Client: The target is antibiotic biosynthesis monooxygenase from Actinomycetes: MSIVTVLDITFIADKAEEALGLFDDILVATRAFEGCEGVDVLVQQDDKTRVLVIERWASIEADTAYRAWRASEGPSPLAAYIAAAPTVRFFDPR
The starting nanobody, numbered sequentially, is: QVQLVETGGGLVQPGGSLRLSCTASGFSLSGQYVTWYRQAPGKQRELVAVINVAGGVTNYTDSVRGRFTISRDNTKNMVYLQMNSLKPEDTAVYYCNVFLLNSWGQGTQVTVSS

Structure prediction before any mutation:
Amino acid sequence: MSIVTVLDITFIADKAEEALGLFDDILVATRAFEGCEGVDVLVQQDDKTRVLVIERWASIEADTAYRAWRASEGPSPLAAYIAAAPTVRFFDPR
Amino acid sequence: QVQLVETGGGLVQPGGSLRLSCTASGFSLSGQYVTWYRQAPGKQRELVAVINVAGGVTNYTDSVRGRFTISRDNTKNMVYLQMNSLKPEDTAVYYCNVFLLNSWGQGTQVTVSS
């Protein structure tokens, strides 16, 4: 069953533009990963350090396989640009 | 500071079992992807298992699939790694970590020795 994963990320204040550029590169492989149905990146209008990442996955298993694959690559280069671990929520599409 | 605490390691004979525990200081593991890693002396840290936020869906590296089980208990703010059918190759320091967290705890030593 399809799911939507929403990541709420806060970037370090003077690093956000650089972080978004790196994130664009990272998302190439994300969008190509088996079961990814698309990714939208939303930057908050009045705070450019706050970003929502809307990921559509064919199943929760596909999402988890993707996370395991990223974890097996070692530390994400994006981690140095964020203020704290992002929050993650799952949604069922309506 | 955010700190992860791993416990439950020890010395065990081949074929034995251990249950490792992971909790965090200063934040809830509920709502996080939690990963177990391990590192043997002189080797790179390797992925062991991932547990996802919603519903406890899991993934494992091939060498532990079928022998290890990652699980969570949100009422206790705990993530576990149940390790069965342990082999000498499983000897390592085991760490838990949270998605995009750039710091590590001290880990817990698992030694499988005949």

Consultant: All structures and binding effects here are computed rather than measured.

Client: The binder's CDR1 residue Y33 hydrogen-bonds to target D63 and R67 and touches V88 and F90. Would Y33->I be a gain or a loss for binding?

Consultant: A predicted gain, so this becomes the template. Isoleucine keeps only R67 and V88, without hydrogen bonds. A compact hydrophobe apparently suffices, though the contacts don't explain the improvement.

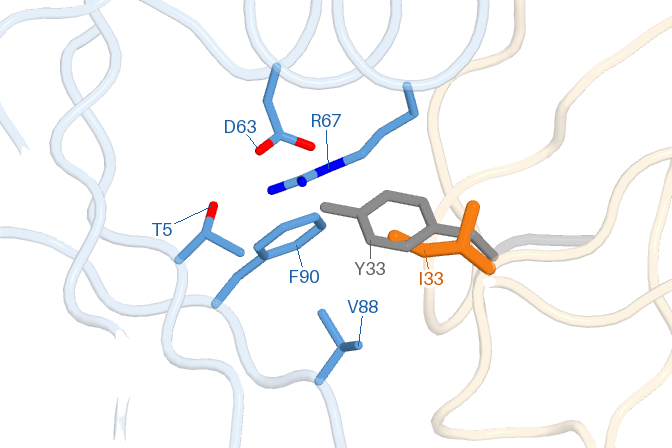
Y33->I beside target D63, R67, V88 and F90, with the old side chain gray, the new orange and the target blue. Throughout, dashed lines are the polar contacts of just the one model drawn; the description keeps to bonds found in a majority of the models.

Client: Binder V50 and N59 touch target A68, V57 meets I60, E61 and T64, and L101 grazes A85. If built, would V50->F/V57->F/N59->A/L101->Y beat the template?

Consultant: Probably not; it is predicted to fall far short, with no reliable placement. Two phenylalanines may crowd the target helix, but no mutation is isolated.

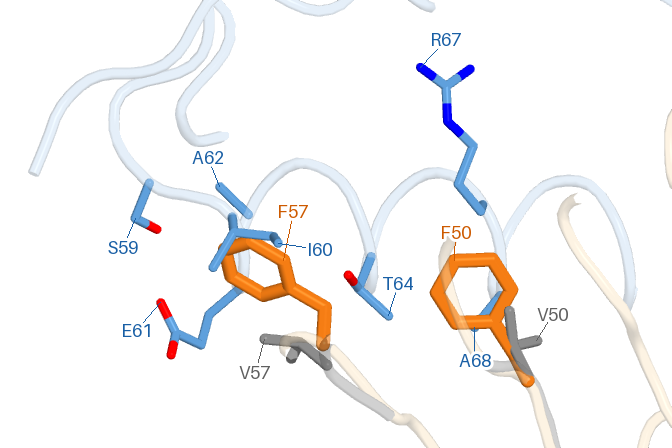
V50->F/V57->F, overlaid on the template's pose, near target I60, E61, T64 and A68.

Client: Binder G31 makes a backbone hydrogen bond with target V88, and F99 in CDR3 touches L7. Does G31->M/F99->Y improve recognition?

Consultant: Yes, predicted recognition improves, and both carry forward. M31 keeps the backbone bond and adds target T87 and R89, while Y99 keeps L7 and hydrogen-bonds to R67. Either addition could be responsible.

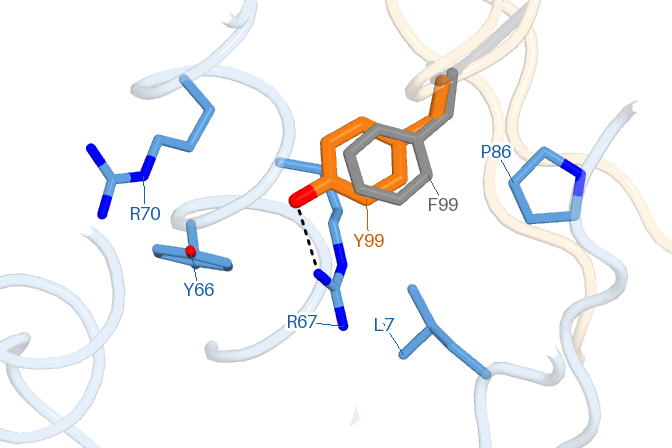
F99->Y near target L7 and R67.

Client: Binder I33 rests against target R67 and V88. What is the expected affinity change for I33->Y?

Consultant: None to speak of is predicted, so I33 stays. Tyrosine regains target F90 and its hydrogen bonds to D63 and R67. Their benefit may be offset by the cost of shedding water from polar groups.

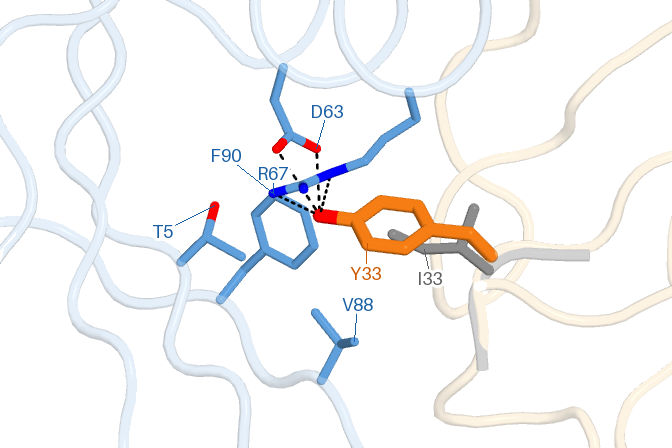
I33->Y among target D63, R67, V88 and F90.

Client: Binder V53 in CDR2 lies against target V88 and F90. Assume V53->M were introduced. Is binding predicted to drop?

Consultant: Yes, it is predicted to drop. Methionine reaches the same partners, while binder M31 loses target T87. The longer chain may disturb the fit along this strand.

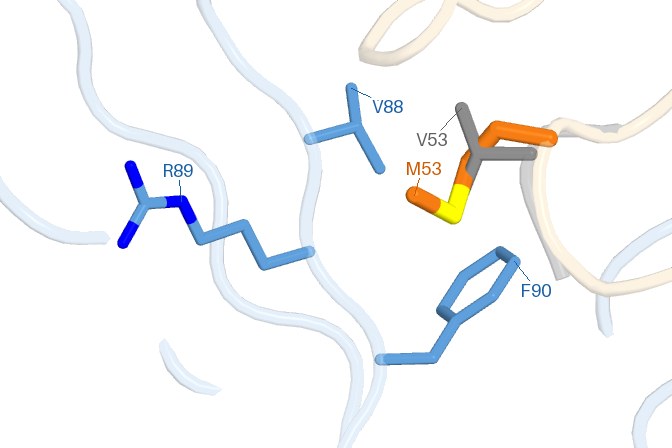
V53->M beside target V88 and F90.

Client: Binder V57 touches target I60, E61 and T64. Could you help me understand how V57->Q affects recognition?

Consultant: Predicted recognition is essentially the same, so valine stays. Glutamine keeps all three partners, suggesting this partly polar patch accepts either chemistry.

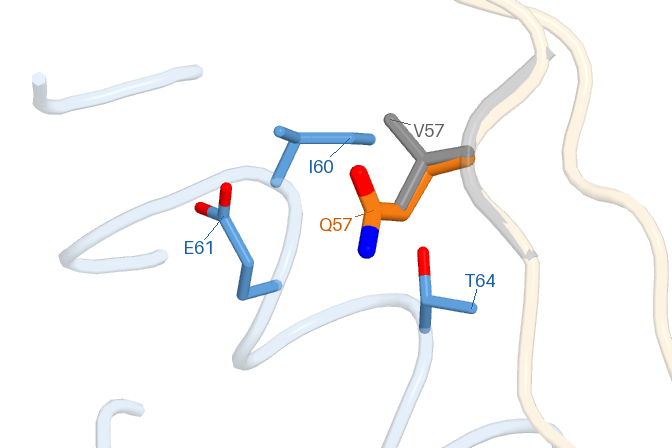
V57->Q beside target I60, E61 and T64.

Client: Binder T58 only brushes target T64. Would T58->N be a gain or a loss?

Consultant: Neither, by prediction, and the template stands. Asparagine brushes T64 just as lightly, so the position is probably peripheral.

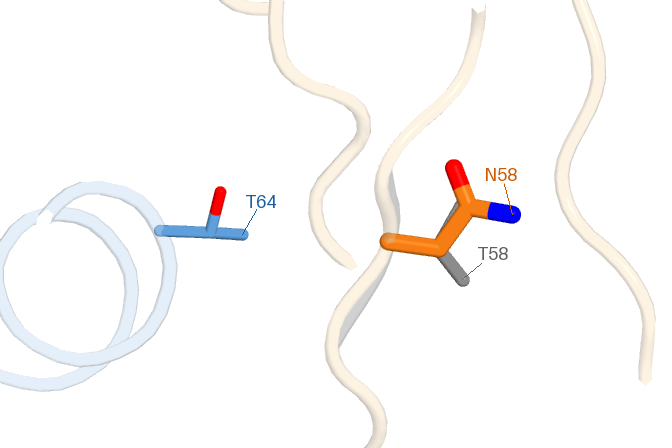
T58->N near target T64.

Client: Binder V53 meets target V88 and F90, and V57 meets I60, E61 and T64. Would V53->L/V57->W outperform the template?

Consultant: Probably not; predicted binding is far weaker. L53 loses target V88 and W57 loses T64. Both are larger yet reach fewer partners, suggesting that bulk keeps CDR2 from settling.

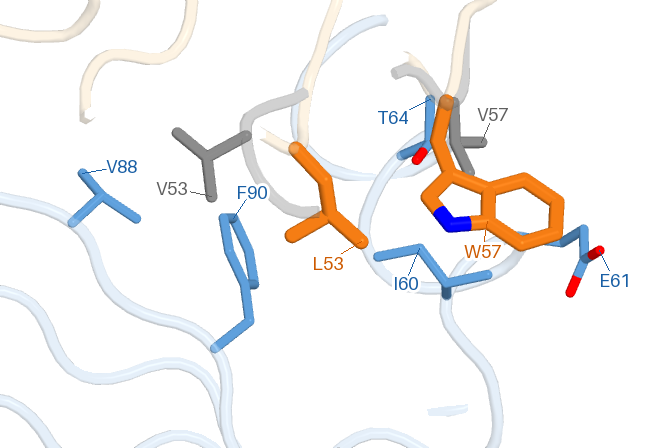
V53->L/V57->W near target I60, E61, T64, V88 and F90.

Client: Binder M31 runs along target T87 to R89, N52 hydrogen-bonds to D63 and T64, V53 touches V88 and F90, and Y99 engages L7 and R67. Does M31->T/N52->S/V53->P/Y99->L confer better recognition?

Consultant: No, predicted recognition worsens sharply. The mutant has no dependable modelled position, so there are no contacts to explain why.

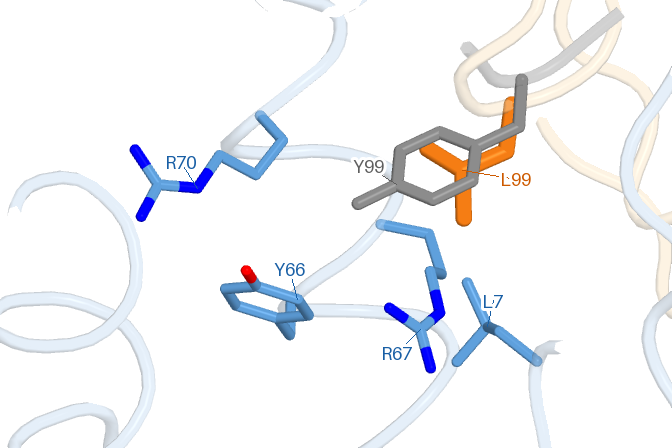
Y99->L near target L7 and R67.

Client: Binder I33 touches target R67 and V88, T35 skims A71, L100 meets I82 and P86, and N102 meets A79. What affinity change is expected for I33->Y/T35->F/L100->M/N102->D?

Consultant: A predicted increase, making this the template. Y33 restores its hydrogen bonds, F35 covers target R67 and A71, M100 adds L78, and D102 shifts to P75. Broader hydrophobic coverage may help. I33->Y alone is neutral, hinting that the others contribute.

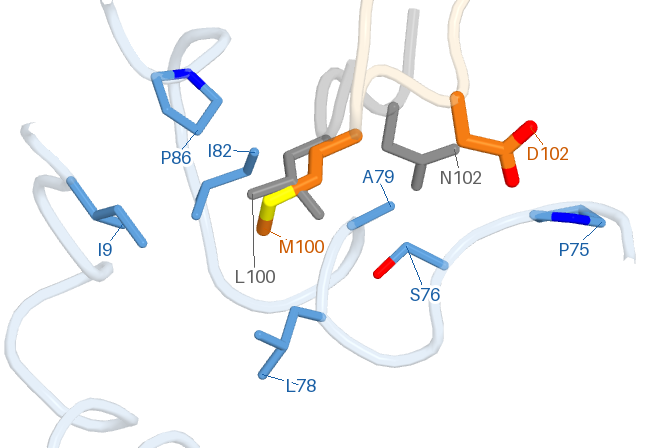
L100->M/N102->D near target P75, L78, A79, I82 and P86.

Client: Binder M31 touches target T87 and R89 and bonds to V88's backbone. N52 hydrogen-bonds to T64 and touches F90. With M31->T/N52->S, is binding predicted to drop?

Consultant: No, it is predicted to rise, and both enter the template. T31 keeps target T87 and the backbone bond, while S52 makes only faint contacts. Smaller side chains may seat more easily, but the contacts give no clear reason.

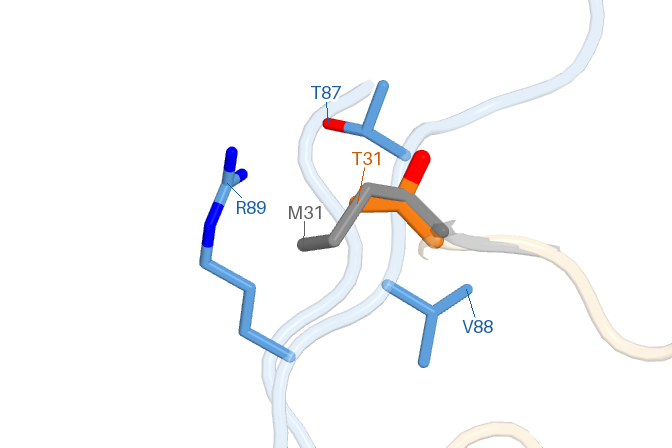
M31->T beside target T87, V88 and R89.

Client: Binder V53 now touches target V88, and M100 meets L78, I82 and P86. How does V53->P/M100->L affect recognition?

Consultant: It looks essentially unchanged in the prediction, so neither is kept. P53 adds target F90, while L100 gives up L78. These may cancel, or both positions may simply accept similarly sized hydrophobes.

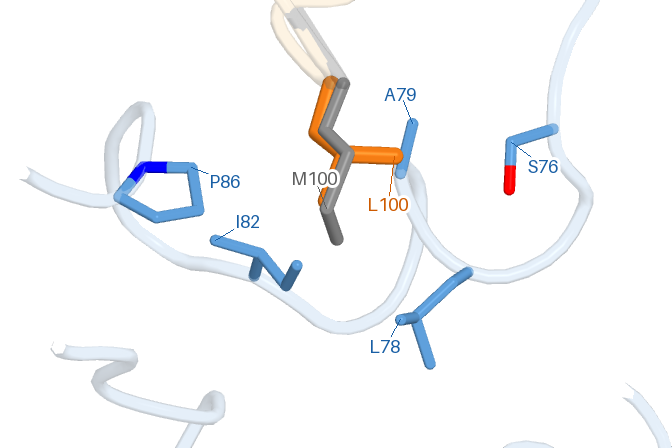
M100->L near target L78, I82 and P86.

Client: Binder Y33 hydrogen-bonds to target D63 and R67, and T58 brushes T64. Is Y33->F/T58->I a gain or a loss?

Consultant: A large predicted loss. F33 keeps target R67, V88 and F90 but loses D63 and both hydrogen bonds, and I58 has no lasting contact. The missing hydroxyl may matter, yet isoleucine manages without one in earlier templates, so position 58 could share the blame.

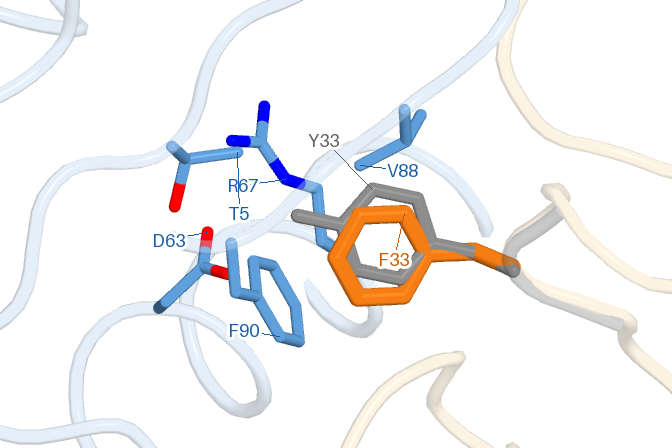
Y33->F among target D63, R67, V88 and F90.

Client: Binder Y33 spans target D63, R67, V88 and F90, while V98 grazes A85. Would Y33->H/V98->I beat the template?

Consultant: Probably not; it is predicted to trail badly, with an uncertain placement. Histidine may be too polar for target V88 and F90, or I98 may disturb CDR3.

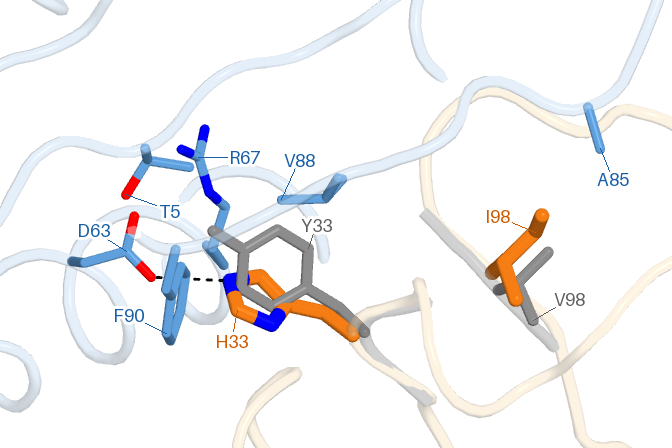
Y33->H/V98->I near target D63, R67, A85, V88 and F90.

Client: Binder Q32 hydrogen-bonds to the backbone of target P86, and A54 touches F90. Does Q32->V/A54->F improve recognition?

Consultant: No, predicted recognition is far worse. Valine's side chain cannot hydrogen-bond, and F54 loses target F90, only skimming V88. The missing bond, the added bulk or both could explain it.

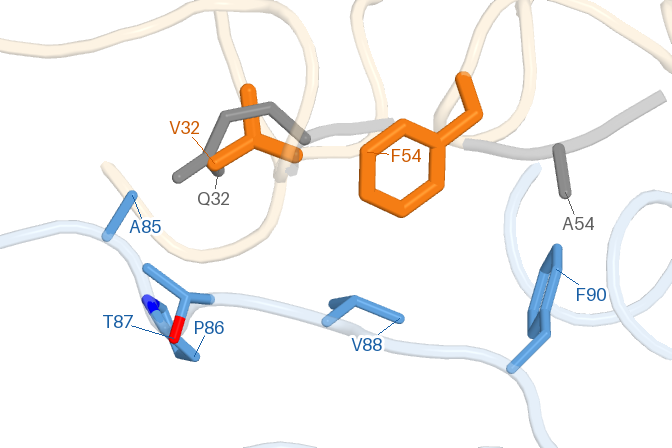
Q32->V/A54->F near target P86, V88 and F90.

Client: Binder T31 meets target T87 and V88, S52 brushes T64 and F90, N59 touches A68, and Y99 engages L7 and R67. What is the expected affinity change for T31->A/S52->N/N59->V/Y99->R?

Consultant: A large predicted decrease. A31 keeps its contacts, and N52 and V59 both meet target T64. R99 abandons L7 and R67 to hydrogen-bond with the R70 and G74 backbones. Repulsion from R67 is plausible, though this mutation isn't isolated.

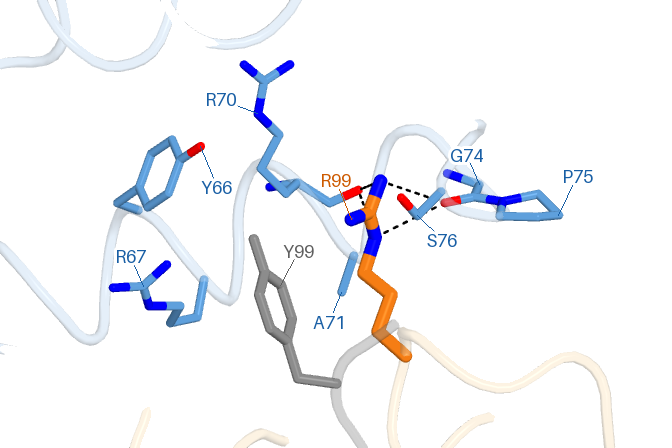
Y99->R near target R67, R70 and G74.

Client: Binder T31 meets target T87 and V88, and F35 covers R67 and A71. Assuming T31->E/F35->I, is binding predicted to drop?

Consultant: No, it is predicted to stay level, and the template stands. E31 adds a salt bridge to target R89, while I35 loses R67 and binder Y99 loses L7. The gain and losses may balance.

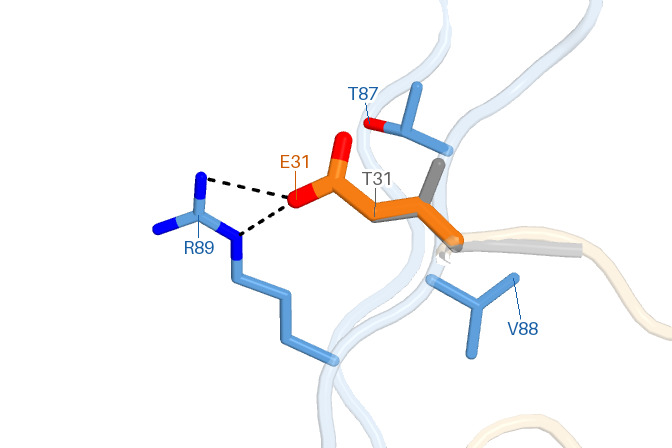
T31->E beside target T87, V88 and R89.

Client: Binder Y99 touches target L7 and hydrogen-bonds to R67. I wonder how Y99->L affects recognition.

Consultant: Predicted recognition is about the same, so tyrosine stays. Leucine makes only light contacts, suggesting the hydrogen bond is dispensable here. The earlier setback with M31->T/N52->S/V53->P/Y99->L therefore probably reflects that combination or its older template.

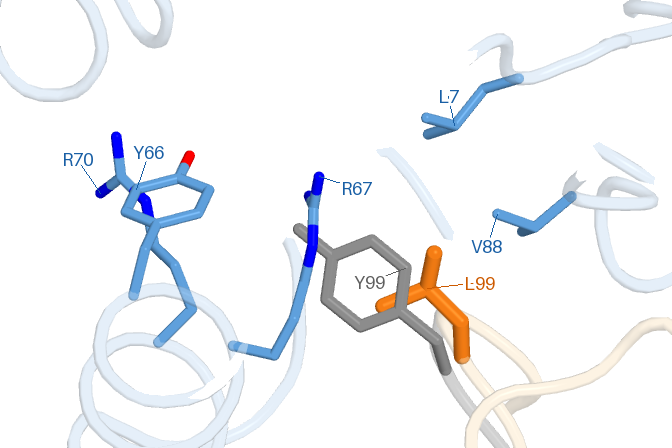
Y99->L near target L7, R67 and V88.

Client: Binder F35 covers target R67 and A71, and Y99 engages L7 and R67. Would F35->S/Y99->F be a gain or a loss?

Consultant: A predicted loss. S35 scarcely reaches target A71, and F99 keeps both partners without the hydrogen bond. Since leucine is tolerated at 99, losing hydrophobic bulk at 35 is the likelier cause.

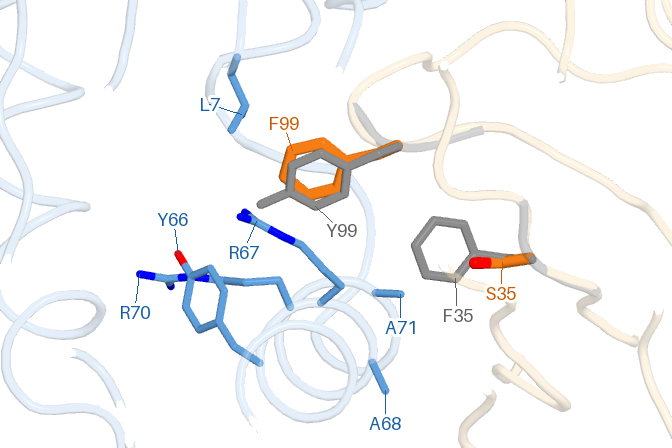
F35->S/Y99->F near target L7, R67 and A71.

Client: Which design is best overall?

Consultant: The template carrying G31->T/T35->F/N52->S/F99->Y/L100->M/N102->D relative to the start. It has a confidently modelled interface and far better predicted binding: QVQLVETGGGLVQPGGSLRLSCTASGFSLSTQYVFWYRQAPGKQRELVAVISVAGGVTNYTDSVRGRFTISRDNTKNMVYLQMNSLKPEDTAVYYCNVYMLDSWGQGTQVTVSS

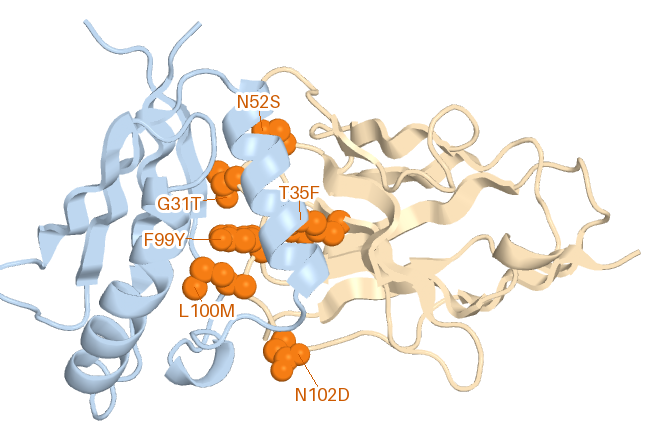
The final complex, target pale blue and binder pale orange, with side chains differing from the start as orange spheres.

Client: What does this target want from a binder?

Consultant: The predictions favor covering its helix around R67 and A71 and its strand around V88 and F90. Binder Y33 bridges the two, and isoleucine also serves there in earlier templates. Position 31 bonds through its backbone and accepts varied side chains, while Q32 hydrogen-bonds to target P86.

They also favor a sizeable hydrophobe at binder 35, tyrosine or leucine at 99, and methionine or leucine at 100, against target I82 and P86. In CDR2, compact residues at 50 and 52 to 54 fare best, with valine or glutamine at 57.

Avoid methionine at binder 53. Bulky CDR2 aromatics, phenylalanine or histidine at 33, valine at 32, serine at 35 and arginine at 99 also look unfavorable, though each appears only alongside other mutations.